# Stepwise substitutions in a minibinder against a Eubacteriales acyl-CoA thioesterase

The starting design was an 80-residue minibinder that laid its second strand alongside a strand of the target, an acyl-CoA thioesterase from Eubacteriales. All structures and binding effects described here were computed, and confirming them would take experiments.

Target sequence: MSQMRNDCVFFCPIRVRYGEVDQQGVVYNGNYVVYTDVAFEEFLRSKGYPYRKLVNEYASEVCHKKATFEYISSAFEGDMLEVGVRVVKVGNRSFTLGFEIYRQGEEDPLVTSEIVYVGYDTQKRSSRPITELMRKLLGA

Starting binder sequence: SDRFRVTFTYRNPIGERVTVTRSGRFPNSRIYAVDVRQDGDYVVVTVSFIDPDGNPRTRAFRYRMRGRRPRILSVRVEIS

Here is the predicted structure of the unmutated complex.
Amino acid sequence: MSQMRNDCVFFCPIRVRYGEVDQQGVVYNGNYVVYTDVAFEEFLRSKGYPYRKLVNEYASEVCHKKATFEYISSAFEGDMLEVGVRVVKVGNRSFTLGFEIYRQGEEDPLVTSEIVYVGYDTQKRSSRPITELMRKLLGA
Amino acid sequence: SDRFRVTFTYRNPIGERVTVTRSGRFPNSRIYAVDVRQDGDYVVVTVSFIDPDGNPRTRAFRYRMRGRRPRILSVRVEIS
């Protein structure tokens, strides 16, 4: 069934709210992207390093290099979601996280995503190696 | 014709091309159109389909581009 749920190292609970759905009660799909952002930040926060701290104090800002989102079924207003985070790989200048969004109590995900993040030097506007701190937080 | 796949690209703050793929399926439905447009920094993919009851429906998929005044550079749409 869901081997991917067993591979997740972190789950972020998110309640779908009225302002996040259309008139038919279905989540605006831009919110799934936001849900992956929230889960990423909460994962880092759970390790003691909120993303803003990593950016401001540890030169660990990242940007997207590639993103995929697979829509499988809808979430509705009032659903309690669990956004699973999986570390797919950690490279020199990039790392890949997988996200699996589940309705609480369900084994199959509603949406899956894989995002490649690349280290970003804001001063030079260029890529940079993933910092040793970020590597440690990702379990590498 | 119940599946869609949209691939679009833009430039990130590093100036590198980012590839984004949005895909999915509407079981027991028939997709008849996919529209891709930019709304500010967002890419909006609108899928039009006939639902299982025979009614026309739409579903919108939004993605916020993270770039300096980003623009969609390319789009590929597949319905299958």

Binder Thr19, Thr21 and Ser23 formed backbone hydrogen bonds with target Ala67, Phe69 and Tyr71. At one end of this pairing, the binder loop carrying Pro13 and Ile14 rested on a patch around target Cys63 and Tyr120. The binder's fifth strand supplied a further row of contacts through Arg59, Phe61 and Tyr63. Each step made substitutions in the current lead, the best binder up to that point.

## 1. Pro13Gln + Glu16Asn

Pro13Gln + Glu16Asn made predicted binding much weaker. Binder Pro13 had rested against target Cys63 and Tyr120, while Glu16, on the binder's second strand, had formed a salt bridge with target Lys65. The variant could not be placed reliably on the target. A looser loop, the missing negative charge or both may have been responsible.

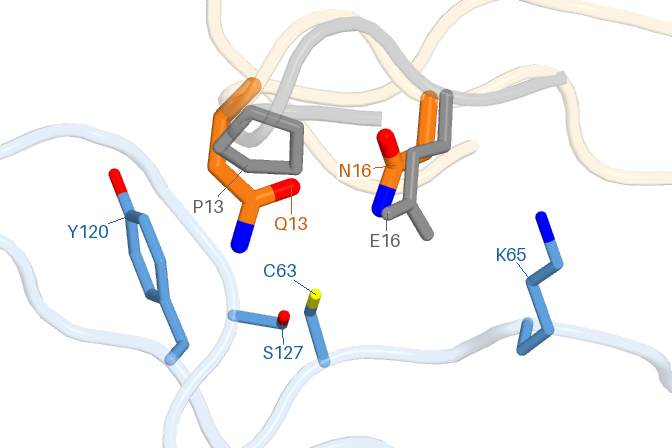
Pro13Gln + Glu16Asn is overlaid on the earlier pose, with old side chains in gray, new ones in orange, and target Cys63, Lys65, Tyr120 and Ser127 in blue. The close-ups each come from a single predicted structure, whose polar contacts are dashed; the text counts only contacts that most of the models share.

## 2. Tyr63Phe

Tyr63Phe gave a far poorer predicted binder. The tyrosine had hydrogen-bonded to target His64 and leaned on target Phe69, and no dependable binding arrangement emerged without it. Phenylalanine keeps the ring and lacks only the hydroxyl, which suggested that the hydrogen bond was important.

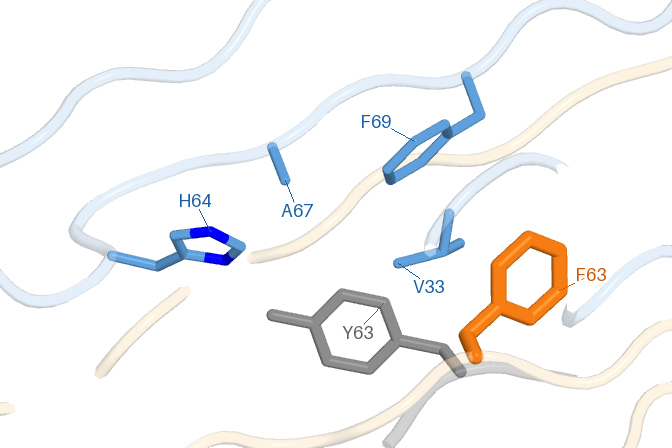
Tyr63Phe is superimposed on the earlier pose beside target Val33, His64, Ala67 and Phe69.

## 3. Val18Tyr

Val18Tyr was predicted to be very harmful. On the second strand, the binder's valine had fitted against target His64 and Lys65, whereas the variant's position was uncertain. Tyrosine may have been too bulky for a site that suited a compact, branched side chain.

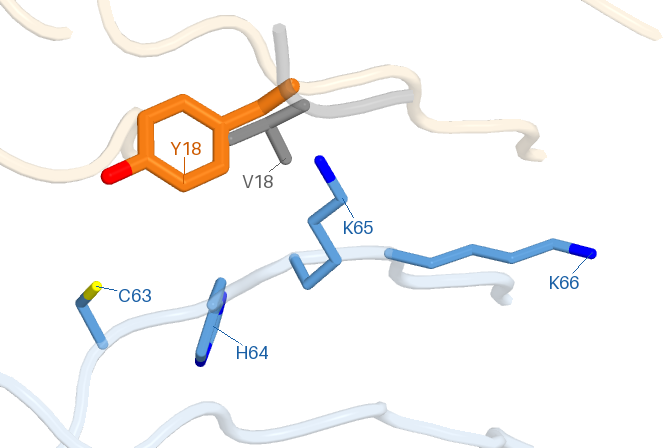
Val18Tyr is laid onto the earlier pose near target Cys63, His64, Lys65 and Lys66.

## 4. Val18Gln + Arg57Gln

With Val18Gln + Arg57Gln, predicted affinity was much lower. Binder Arg57, on the fifth strand, had only grazed target Gln24, while the valine had sat against target His64 and Lys65. No reliable complex emerged. Together with step 3, this suggested a preference for a small, nonpolar, strand-favoring residue at position 18, although Arg57Gln could have contributed.

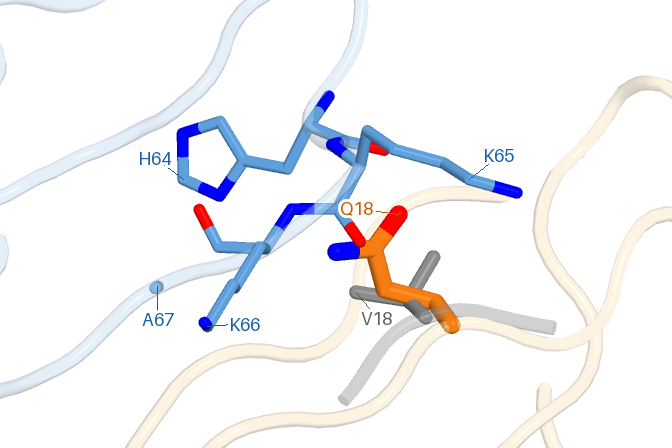
Val18Gln is overlaid on the earlier pose with target His64, Lys65, Lys66 and Ala67.

## 5. Glu16Pro + Ser23Ala

Glu16Pro + Ser23Ala was expected to hurt severely. It removed polar side chains near both ends of the pairing strand: the glutamate that had bridged to target Lys65 and the serine that had hydrogen-bonded to target Glu70. Proline may also have distorted the strand. The variant had no trustworthy placement, and the two effects could not be separated.

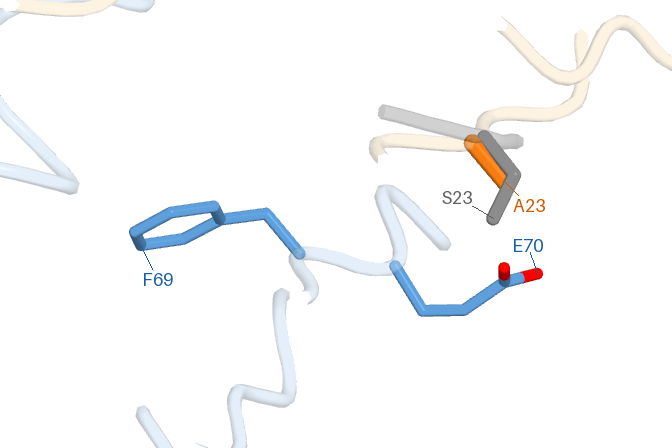
Ser23Ala is superimposed on the earlier pose next to target Phe69 and Glu70.

## 6. Arg62Glu + Glu78Asp

Arg62Glu + Glu78Asp produced a better predicted binder, which became the current lead. Binder position 62, on the fifth strand, only brushed target Asn29, Gly30 and Val33 before and after, and position 78, on the sixth, made no lasting contact. Elsewhere, binder Arg59 lost its contact with target Val26, and binder Arg66 its salt bridge with target Asp37. These changes did not explain the gain.

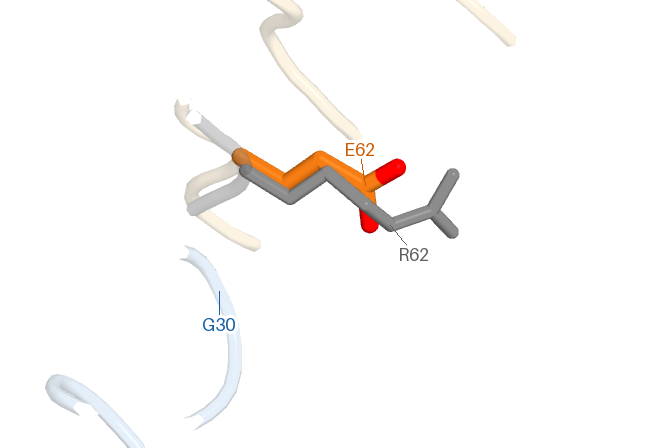
Arg62Glu is shown with target Gly30.

## 7. Ser23Thr + Glu62Arg

Predicted binding was weaker with Ser23Thr + Glu62Arg. Threonine preserved the serine's hydrogen bonds to target Phe69, Glu70 and Tyr71, and the restored arginine again made only glancing contact. Among other shifts, binder Arg66 regained its salt bridge, but binder Thr19 lost a backbone bond to target Lys65 and binder Thr21 lost contact with target Thr68. Either disturbed strand pairing or the reversal at position 62 could have caused the decline.

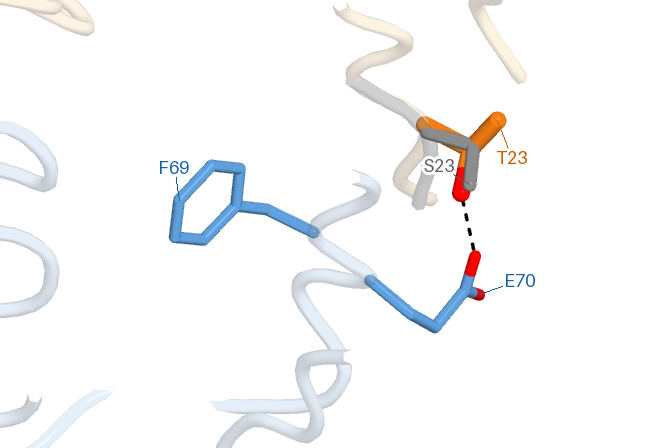
Ser23Thr is shown beside target Phe69 and Glu70.

## 8. Ala33Ser

Ala33Ser was predicted to be helpful and was carried forward. Neither residue at this site on the binder's third strand touched the target consistently, so the contacts offered no explanation. An indirect effect on the binder's own structure was possible.

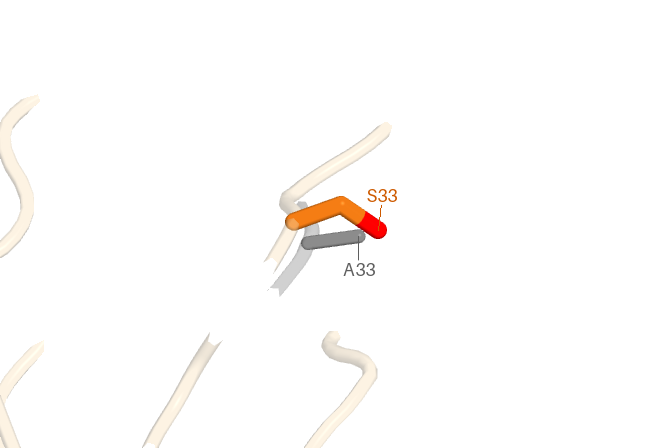
Ala33Ser is shown with no target residue near enough to draw.

## 9. Glu16Gly

Glu16Gly sharply lowered predicted affinity. Glycine removed the side chain that had paired with target Lys65, and the binding arrangement became uncertain. Unlike steps 1 and 5, this step isolated position 16. All three results fitted a need for the salt bridge, though glycine's flexibility may also have weakened the strand.

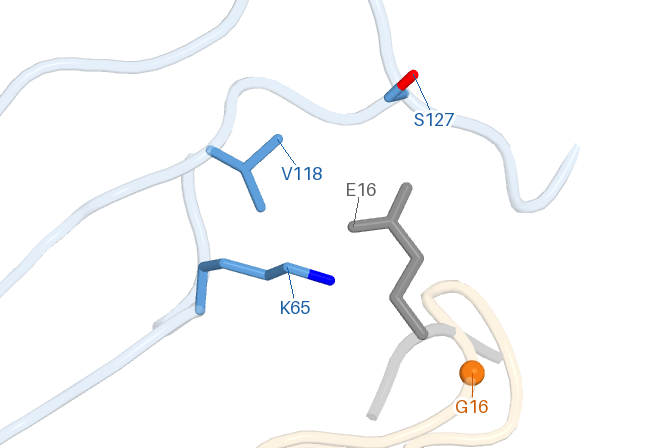
Glu16Gly is laid onto the earlier pose with target Lys65, Val118 and Ser127.

## 10. Arg17Asn + Ser23Asn

Arg17Asn + Ser23Asn yielded a much poorer predicted binder. The backbone hydrogen bond from binder position 17 to target Lys65 gave way to a faint contact, while binder Asn23 kept bonds to target Phe69, Glu70 and Tyr71. Binder Thr19, Phe26 and Tyr63 lost contacts with target Lys65, Tyr71 and Val33, respectively. Asparagine is generally a poor strand former, so adding two may have frayed the pairing.

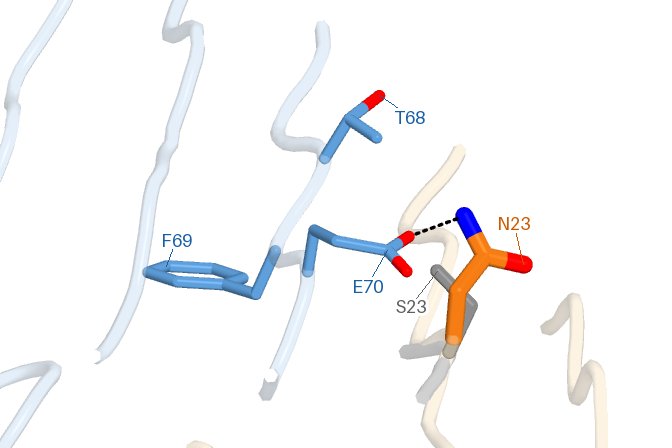
Ser23Asn is shown with target Thr68, Phe69 and Glu70.

## 11. Tyr63Phe

Tyr63Phe, now made in the updated lead, again left predicted binding far weaker. The tyrosine had lain against target Val33, His64 and Phe69 and hydrogen-bonded to the histidine. As in step 2, the variant could not be positioned with confidence, reinforcing the inference that the ring alone was insufficient.

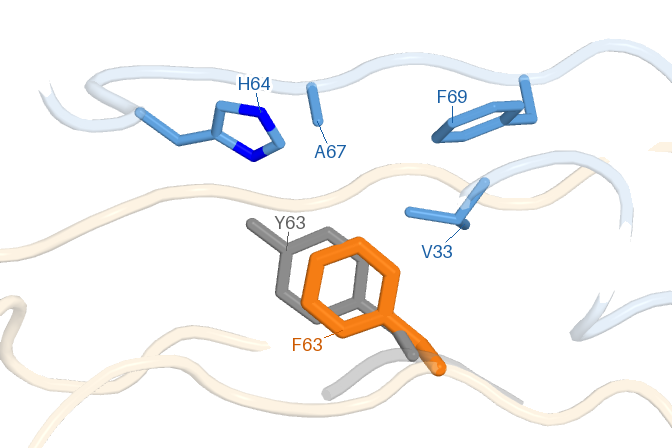
Tyr63Phe is shown among target Val33, His64, Ala67 and Phe69.

## 12. Arg22Phe + Arg66Val

Predicted affinity was higher with Arg22Phe + Arg66Val, and both substitutions entered the current lead. On the pairing strand, binder Arg22 had touched target Phe69 and hydrogen-bonded to the backbone of target Asn29. Phenylalanine gave up that bond and lay against both Val33 and Phe69 of the target, a nonpolar surface that plausibly suited its ring.

Binder loop position 66 had no stable contact just before or after the change. Elsewhere, binder Glu62 gained packing and a hydrogen bond with target Tyr28, while binder Thr21 and Tyr63 lost contacts with target Thr68 and Val33, respectively. Neither substitution was tested alone, so the gain belonged to the pair.

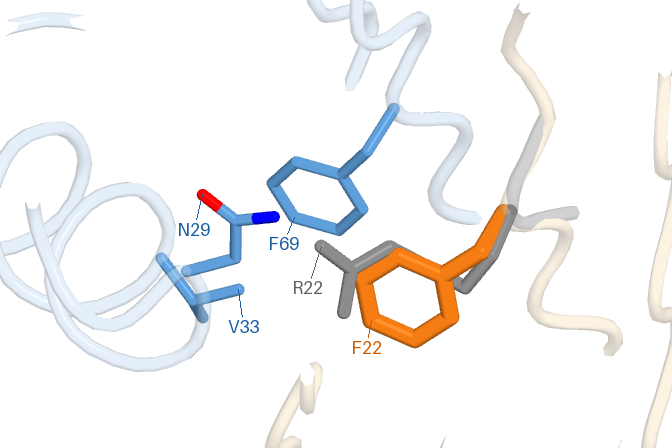
Arg22Phe is shown with target Asn29, Val33 and Phe69.

## 13. Ile14Val + Phe22Ile

Ile14Val + Phe22Ile was predicted to be harmless but offered no advantage and was not kept. Valine held most of the isoleucine's loop contacts, exchanging target Val118 for Cys63. Binder Ile22 met target Tyr71 instead of Val33 and Phe69. Binder Arg59 and Glu62 also lost their hydrogen bonds to target Gln24 and Tyr28, which suggested that neither bond was essential.

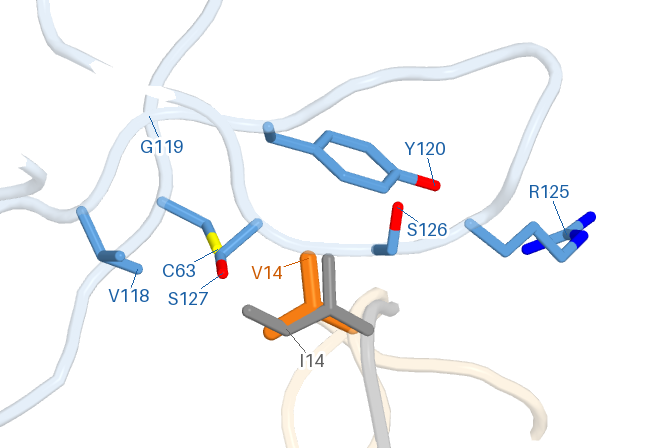
Ile14Val is shown with target residues including Cys63, Val118, Tyr120 and Arg125.

## 14. Arg59His

Arg59His left predicted binding about the same, and the current lead was retained. The fifth-strand arginine had hydrogen-bonded to target Gln24 and rested on target Val26, whereas histidine lay against target Tyr71. Binder Ile14 also traded target Arg125 for Cys63. The new contacts may have roughly offset the lost ones.

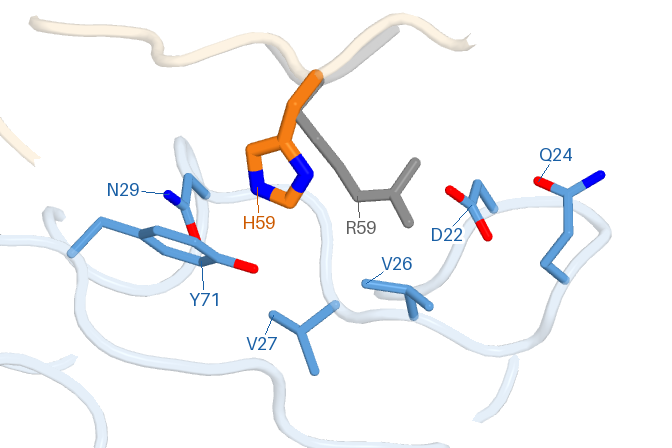
Arg59His is shown with target residues including Gln24, Val26 and Tyr71.

## 15. Tyr10Asp + Arg68Lys

Tyr10Asp + Arg68Lys was expected to hurt. Binder Tyr10, on the first strand, had grazed target His64, and binder Arg68, in a loop, had lain against target Arg125 despite their like charges. Neither replacement kept a steady contact. Binder Thr21 regained target Thr68, but binder Glu62 lost its hydrogen bond to target Tyr28 and binder Tyr63 its contact with target Phe69. Aspartate may have unsettled the binder's sheet, although its effect was not isolated.

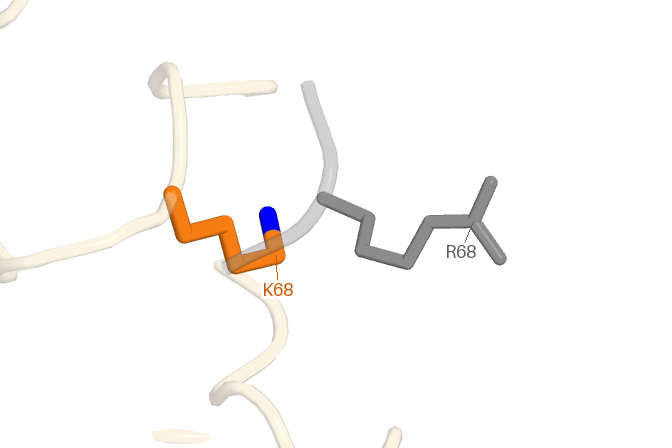
Arg68Lys is shown with the old binder laid onto the new pose and no target residue close enough to draw.

## 16. Tyr63Gln + Arg68Gln

Tyr63Gln + Arg68Gln was predicted to be strongly harmful. Binder Gln63 still touched target Phe69 but hydrogen-bonded to target Tyr71 instead of His64, and binder Gln68 made no persistent contact. New interactions included a salt bridge from binder Arg3 to target Glu70, yet binder Asn12 and Pro13 lost their packing against the target. Removing the like-charge pair with target Arg125 did not rescue the variant. Loss of the His64 bond was a plausible cause shared with Tyr63Phe.

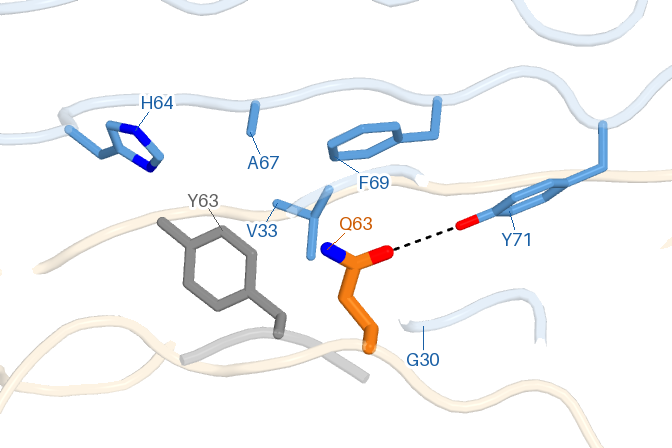
Tyr63Gln is shown with target residues including His64, Phe69 and Tyr71.

## 17. Arg25Gln

Predicted affinity was essentially unchanged by Arg25Gln, which was not adopted. At the end of the binder's second strand, both side chains only skimmed target Tyr71 and Ile72, consistent with a peripheral position.

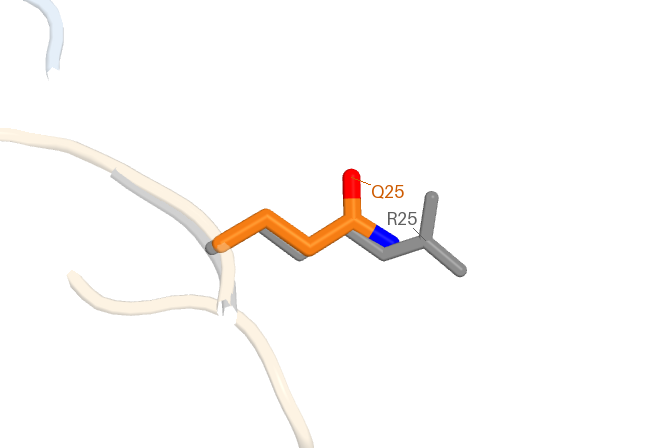
Arg25Gln is shown with no target residue within drawing range.

## The resulting design and the target's preferences

The best design came from step 12 and carried Arg22Phe + Ala33Ser + Arg62Glu + Arg66Val + Glu78Asp. It was a far better predicted binder than the starting design, and its interface was modelled with confidence.

Final binder sequence: SDRFRVTFTYRNPIGERVTVTFSGRFPNSRIYSVDVRQDGDYVVVTVSFIDPDGNPRTRAFEYRMVGRRPRILSVRVDIS

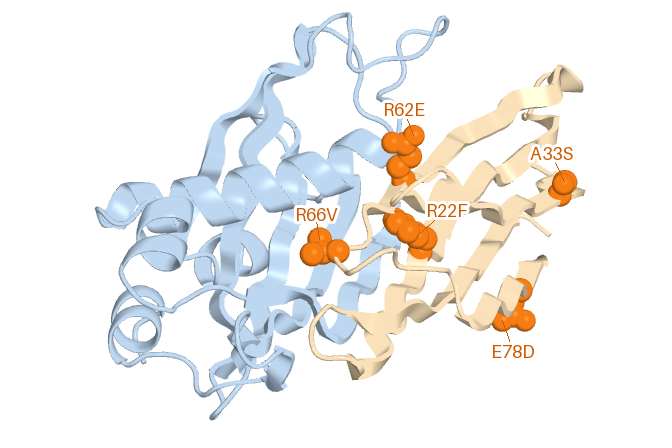
The whole final complex is shown with the target in pale blue, the binder in pale orange and the side chains that differ from the start as orange spheres.

The predictions favored a binder strand whose backbone, at positions 19, 21 and 23, paired with the target from Lys65 to Tyr71. The clearest side-chain preferences in the binder were an acidic Glu16 facing target Lys65, a compact Val18 against target His64 and Lys65, and Tyr63 with its hydroxyl available to target His64. Serine remained the preferred residue at binder position 23, though its replacements were only tested in pairs.

Nonpolar side chains suited binder position 14, near target Tyr120, and position 22, near target Val33 and Phe69, with some latitude in size. Binder positions 25 and 59 tolerated the changes tried. Binder Ser33 and the Glu62 and Asp78 pair were favored for reasons the contacts did not reveal. The predictions argued against removing the charge at position 16, placing a larger or polar residue at 18, or replacing Tyr63, and more tentatively against putting poor strand formers into the pairing strand.